Interviewer: What is the target, and where does the binder sit on it?

Designer: The target is YigI, a medium/long-chain acyl-CoA thioesterase from Bacillales. The binder, a nanobody, is modelled against several strands and an adjoining loop, where hydrophobic side chains lie among charged, mostly acidic ones. All structures and binding outcomes here are computed predictions, not laboratory measurements.

Interviewer: The target sequence is: MFIQQPFDEFLGFQYVRTNEKEIKVTLPIKDLFLNSVGVVHGGVISSLADVAMCNTIQTDVCGVQKVVTVDLKVTFLKGAKGKNLVACAELIKSGRTLTHVDCFIYDDNEILVAKANGVYANY

The starting nanobody is: DVQLVESGGGLVQAGGSLRLSCAASGFTFSDHNMHWGRQAPGKGREWVSGIRVFGERTYYADSVKGRFTISRDNAKNTLYLQMNNLKPEDTALYYCARPRITSPGGYYWGQGTQVTVSS

The two are predicted to dock like this:
Amino acid sequence: MFIQQPFDEFLGFQYVRTNEKEIKVTLPIKDLFLNSVGVVHGGVISSLADVAMCNTIQTDVCGVQKVVTVDLKVTFLKGAKGKNLVACAELIKSGRTLTHVDCFIYDDNEILVAKANGVYANY
Amino acid sequence: DVQLVESGGGLVQAGGSLRLSCAASGFTFSDHNMHWGRQAPGKGREWVSGIRVFGERTYYADSVKGRFTISRDNAKNTLYLQMNNLKPEDTALYYCARPRITSPGGYYWGQGTQVTVSS
């Protein structure tokens, strides 16, 4: 199952797991999310990336996920606009202590608008 | 329209080599991960290899590791598969594929190029 916090529900994320290591998260773009030039605020994109990458990590049998974000790097490649953004996250490496995840973020026209890397610590 | 056009297939003797190409159009090629799949006669479609948008990671099915090399040239919008030490089991229709973004799962597929490996 997916981990949803109140902030994630406010943003309106929609989750699909495509396989054991891959997740798609869709952000419906709302006017509130746009900056003064009409593109999605970098902080919103960063939240989308973090949530998508974190959700690649499976919960335990009780539905609990015990990880924290240690490092989040987002590279903004193009101004993001349109109706939706889709974050495609892939679990890259799950070590004893650290899990590494990559993410690519696309707009409605399947244009790459950002990429991200995340490191998550088990506890 | 996403278009993927494969070429470079043919008849080759076991132990030989072929290089497949896939010309991509109708989308920004450098924005997308790319894959090769294949379908042997009477069997389902099988994933063969994948490559990330910048070429920074490559992935291979166990059956082709060490023999096949995937690569891409983003300036030419072209995906490649170098196939060495070919075996009769590699006989298949080989497809270029791009993942769909806006739907769960799925791929855009080309029409394929035939590779036939004789004993």
């Amino acid at each position: 199952m997916f981990i949803q916090q109140p902030f994630d529900e406010f943003l309106g994320f929609q989750y699909v797991r495509t396989n054991e290591k891959e997740i798609k998260v869709t952000l419906p773009i709302k006017d509130l999310f746009l900056n003064s030039v009409g593109v999605v605020h970098g902080g919103v994109i960063s939240s989308l990336a973090d949530v998508a990458m974190c959700n690649t990590i499976q919960t335990d049998v009780c539905g609990v996920q015990k990880v924290v974000t240690v490092d989040l790097k987002v590279t903004f490649l193009k101004g993001a606009k349109g109706k939706n953004l889709v974050a495609c996250a892939e679990l890259i490496k799950s070590g004893r202590t650290l899990t590494h995840v990559d993410c690519f973020i696309y707009d409605d026209n399947e244009i790459l608008v950002a990429k991200a890397n995340g490191v998550y610590a088990n506890y | 329209d996403v278009q993927l056009v494969e070429s470079g297939g043919g008849l080759v003797q076991a132990g030989g080599s072929l290089r497949l190409s896939c010309a991509a159009s109708g989308f920004t090629f450098s924005d997308h991960n790319m894959h090769w799949g294949r379908q042997a006669p009477g069997k389902g479609r099988e994933w063969v290899s994948g490559i990330r948008v910048f070429g920074e990671r490559t992935y291979y099915a166990d059956s082709v590791k060490g023999r096949f090399t995937i690569s891409r040239d983003n300036a030419k919008n072209t995906l490649y598969l170098q196939m060495n030490n070919l075996k009769p089991e590699d006989t298949a229709l080989y497809y270029c594929a791009r993942p769909r973004i806006t739907s769960p799962g799925g791929y855009y597929w080309g029409q394929g190029t035939q590779v036939t490996v004789s004993s």

Numbering runs sequentially along each chain, without an antibody scheme. Each step is compared with the parent sequence, the best design up to that point. What happens with Ile101Asn, in the binder's CDR3 loop?

Designer: Ile101 rests against the target's Val86, Cys88, Tyr106 and Glu110, and its backbone hydrogen-bonds to Lys24 and Glu110. With asparagine, predicted binding is much weaker. No reliable bound arrangement emerges, probably because a polar amide is a poor match for this largely hydrophobic patch.

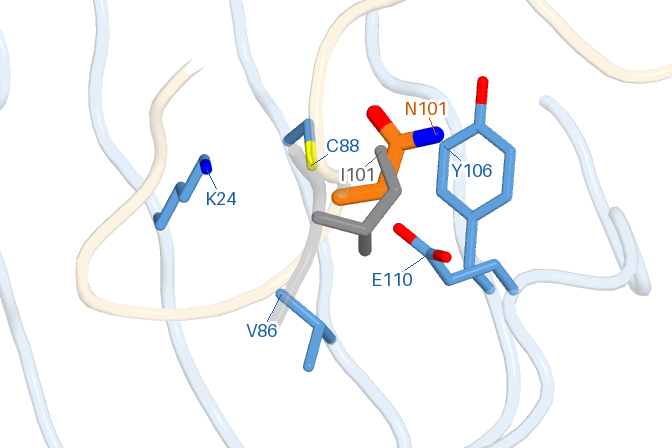
Ile101Asn, with the old side chain in gray, the new one in orange, and target residues Lys24, Val86, Cys88, Tyr106 and Glu110 in blue. Throughout, dashed lines are the polar contacts of just the one model drawn; the text goes by what most predictions agree on, which may be fewer bonds.

Interviewer: What about Arg100Asn, next door?

Designer: Arg100 hydrogen-bonds through its backbone to the target's Lys24. Predicted affinity is essentially unchanged. Asparagine keeps that bond, which suggests the main chain matters more here than the side chain. The parent sequence stays as it is.

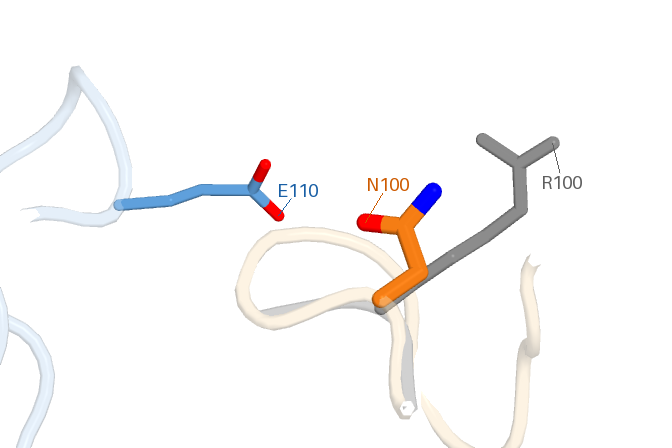
Arg100Asn, shown with the target's Glu110.

Interviewer: How does Phe54Gln fare in CDR2?

Designer: Phe54 lies against the target's Lys115. The replacement leaves predicted binding about the same and is not kept. Gln54 has no lasting contact, and the binder's Asp31, His32 and Arg52 lose some of theirs, while its Tyr108 settles against target Glu110. These shifts may offset one another.

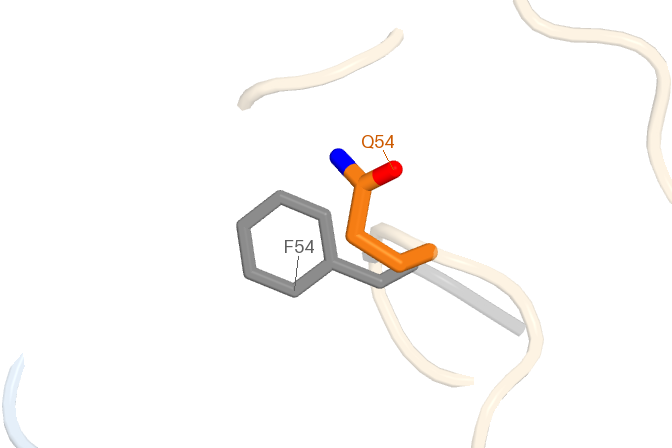
Phe54Gln, with the old binder overlaid on the new pose.

Interviewer: And Arg52Gly, in the same loop?

Designer: Arg52 forms salt bridges with the target's Glu90 and Asp102, and leans on Asp102 and Phe104. Glycine is expected to hurt binding. The complex becomes uncertain, plausibly because both the positive charge and the packing surface are gone.

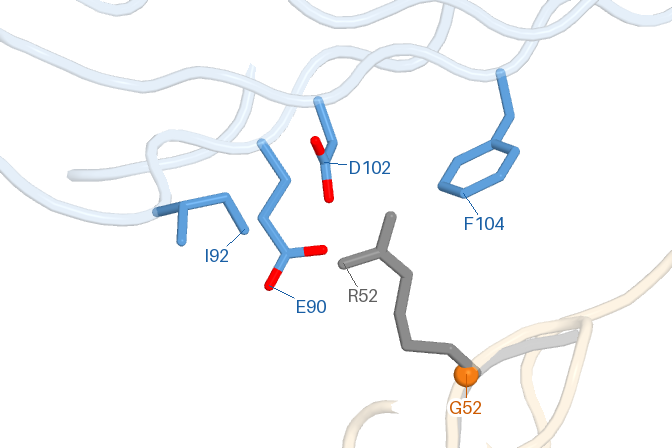
Arg52Gly among target residues Glu90, Ile92, Asp102 and Phe104.

Interviewer: What does Gly105Leu do in CDR3?

Designer: Gly105 only grazes the target's Thr18 and Lys24. Predicted affinity holds steady, so glycine stays. Leucine packs against Thr18 and binder Tyr108 meets target Glu110, but the binder's Asp31, Arg52 and Phe54 give up contacts, perhaps cancelling any gain.

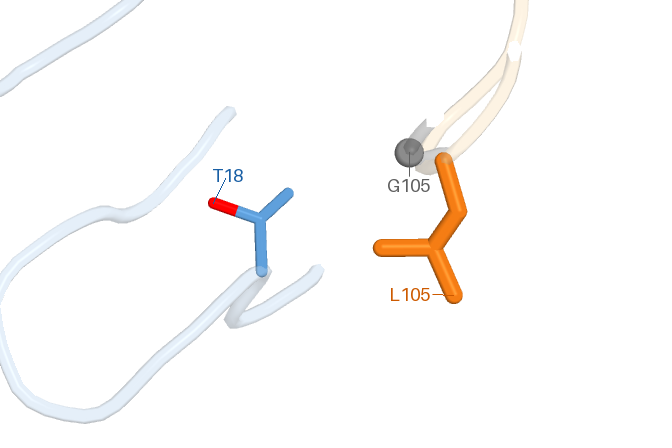
Gly105Leu beside the target's Thr18.

Interviewer: The next step is Val53Leu, in CDR2. What happens?

Designer: Val53 sits against the target's Phe104. Predicted binding is stronger with leucine, and this variant becomes the parent sequence. Leu53 meets the same ring, and its longer hydrophobic side chain may fit it more snugly. Elsewhere, binder Tyr108 gains packing against target Glu110, while binder Arg57 loses its salt bridge to target Asp102.

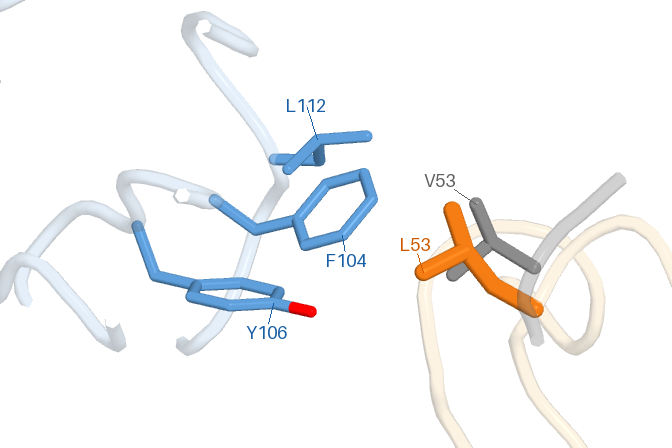
Val53Leu with target residues Phe104, Tyr106 and Leu112.

Interviewer: With Leu53 in place, what about Arg52Trp?

Designer: Arg52 still pairs with the target's Glu90 and Asp102 and touches Phe104. Predicted affinity decreases sharply. Tryptophan lies against target Ile92, Asp102 and Phe104, but the salt bridges vanish, as does the hydrogen bond from binder Tyr59 to Glu90. Bulk apparently cannot stand in for charge beside these acids.

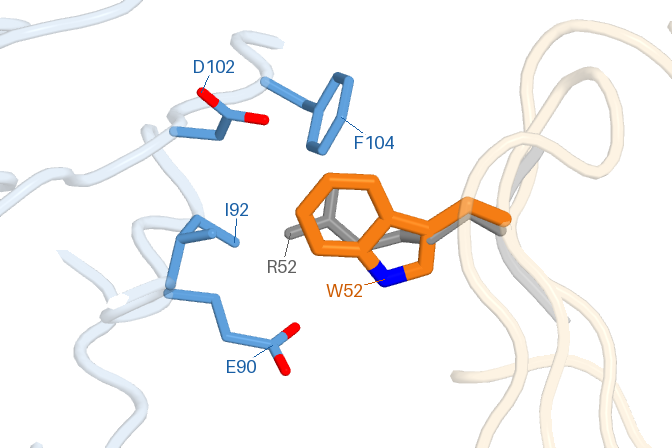
Arg52Trp with the target's Glu90, Ile92, Asp102 and Phe104.

Interviewer: What comes of Arg98Glu, in CDR3?

Designer: Arg98 makes a salt bridge with the target's Glu110. Reversing its charge is expected to hurt binding badly. The nanobody can no longer be placed with confidence, and repulsion between the glutamates is a likely cause.

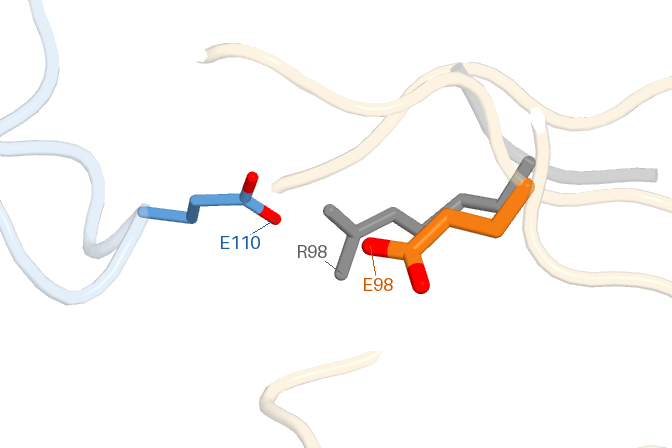
Arg98Glu and the target's Glu110.

Interviewer: Back in CDR2, how does Phe54Asp do?

Designer: In the current parent sequence, Phe54 just brushes the target's Phe104 and Lys115. Predicted affinity increases, and Asp54 is carried forward alongside Leu53. It has no persistent target contact, so the contacts don't explain the gain. A longer-range attraction to Lys115 is one possibility, and would fit the lack of benefit from neutral glutamine.

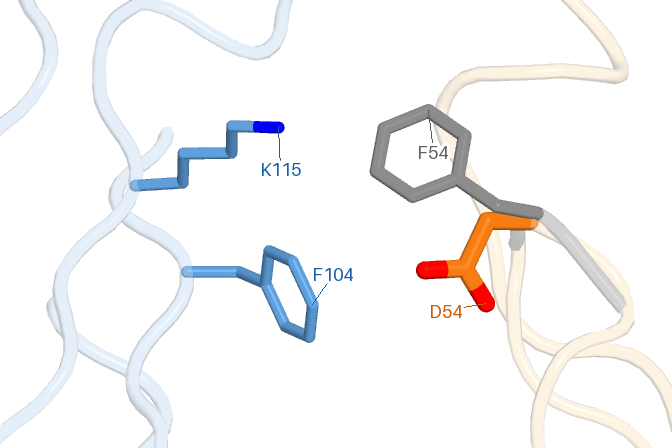
Phe54Asp, shown with target residues Phe104 and Lys115.

Interviewer: And Arg98Tyr?

Designer: This again replaces the arginine paired with target Glu110. Predicted binding is weaker. Tyrosine makes only glancing contact with that glutamate, suggesting that losing the salt bridge is costly even without introducing a repelling charge.

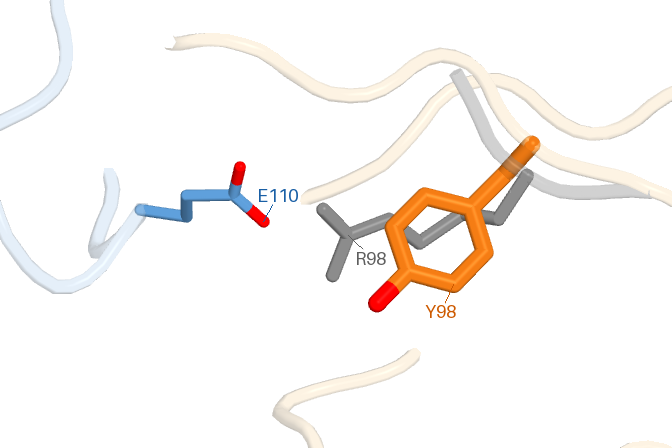
Arg98Tyr, shown with the target's Glu110.

Interviewer: What does Tyr59Lys do in CDR2?

Designer: Tyr59 hydrogen-bonds to the target's Glu90. The replacement is expected to help binding, and it joins Leu53 and Asp54 in the parent sequence. Lys59 forms salt bridges with target Glu22 and Glu90, and binder Arg57 now pairs with Glu90 too. A flexible, positive side chain seems well suited to this acidic cluster.

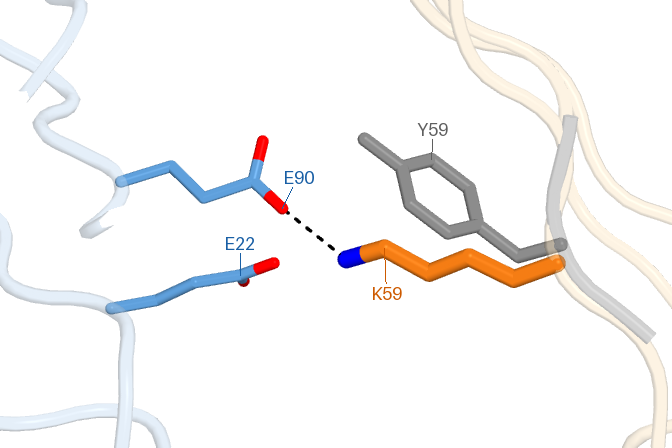
Tyr59Lys with target residues Glu22 and Glu90.

Interviewer: How about Arg98Pro?

Designer: Arg98 retains its salt bridge to target Glu110 in this parent sequence. With proline, predicted affinity decreases greatly. Pro98 holds no regular contact with the target. The backbone of binder Thr102 gains a hydrogen bond to Glu110, while binder His32 loses its packing against target Tyr106. The missing charge probably matters, and proline's rigid backbone may also distort the base of CDR3.

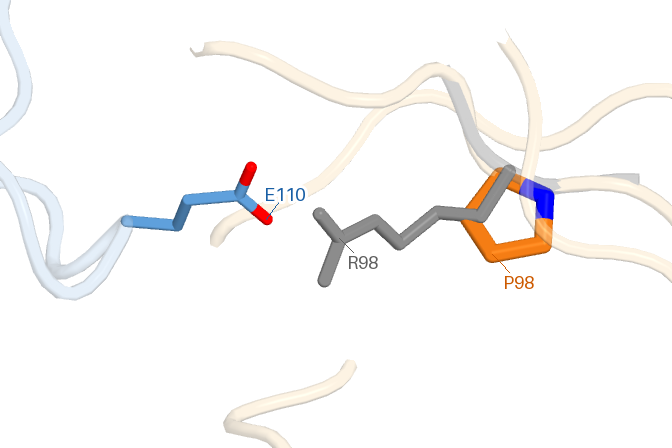
Arg98Pro with target residue Glu110.

Interviewer: Further along CDR3, what happens with Ser103Tyr?

Designer: The backbone of Ser103 hydrogen-bonds to the target's Lys24. Predicted binding hardly moves, and serine is retained. Tyrosine finds no stable partner on the target, so that hydrogen bond may be dispensable.

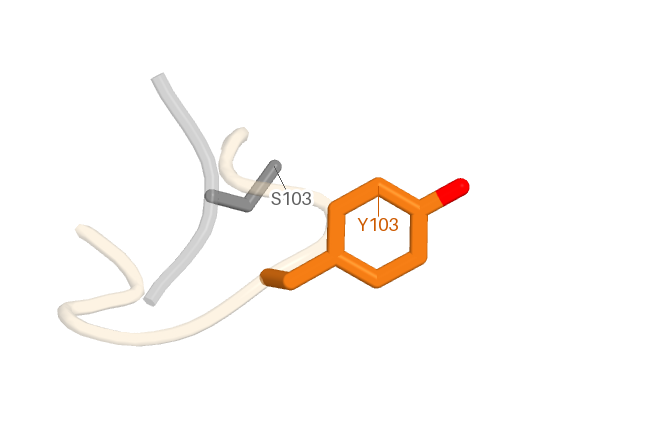
A close-up of Ser103Tyr, with no target residue near enough to be drawn.

Interviewer: And its neighbour, with Thr102Lys?

Designer: Thr102 lightly touches the target's Val86 and Glu110. There is no appreciable change in predicted affinity, so the parent sequence stands. Lysine merely skims target Lys24 and Asp108 without forming a salt bridge, which may be why the added charge brings nothing.

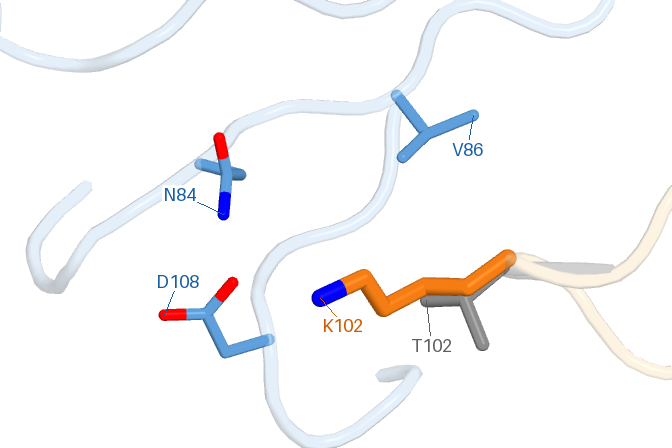
Thr102Lys with the target's Asn84, Val86 and Asp108.

Interviewer: What about Asp31Met, in CDR1?

Designer: Asp31 hydrogen-bonds through its backbone to the target's Tyr106. It also rests against target Leu112 and hydrogen-bonds to that residue's backbone. Predicted binding is weaker with methionine. Met31 keeps the Tyr106 bond and packs against target Ile111 and Leu112, but loses the bond to Leu112. The extra hydrophobic contact seems not to repay that loss.

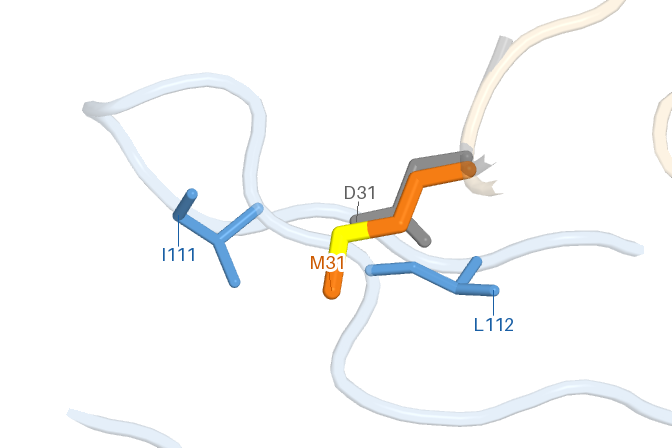
Asp31Met beside target residues Ile111 and Leu112.

Interviewer: Which variant ranks highest overall?

Designer: The one carrying Val53Leu, Phe54Asp and Tyr59Lys. Its predicted binding is much stronger than that of the starting nanobody, and its interface is modelled with confidence.

Its sequence is: DVQLVESGGGLVQAGGSLRLSCAASGFTFSDHNMHWGRQAPGKGREWVSGIRLDGERTKYADSVKGRFTISRDNAKNTLYLQMNNLKPEDTALYYCARPRITSPGGYYWGQGTQVTVSS

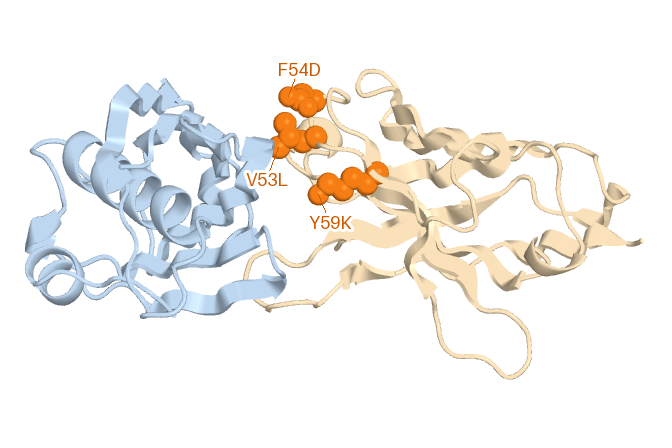
The whole final complex, with the target in pale blue, the binder in pale orange, and the side chains that differ from the start as orange spheres.

Interviewer: So what does this target want from a binder?

Designer: The predictions favor positive side chains placed where they can pair with the target's acids. In the final design, binder Arg52 meets Asp102, Arg57 meets Glu90, Lys59 reaches Glu22 and Glu90, and Arg98 meets Glu110. They also favor aliphatic side chains on the hydrophobic patches, with binder Ile101 against target Val86 and Tyr106, and binder Leu53 against target Phe104.

In CDR1, Asp31 and His32 engage the target from Tyr106 to Leu112, and aspartate is preferred to methionine at 31, probably for its hydrogen bond. Aspartate is also favored at binder position 54, for reasons that remain unclear. Binder positions 100, 102, 103 and 105 each tolerate the one replacement tried, without a predicted gain. The changes to avoid are putting a polar side chain such as asparagine at 101 and giving up the arginine at 52 or 98, even for a large aromatic ring.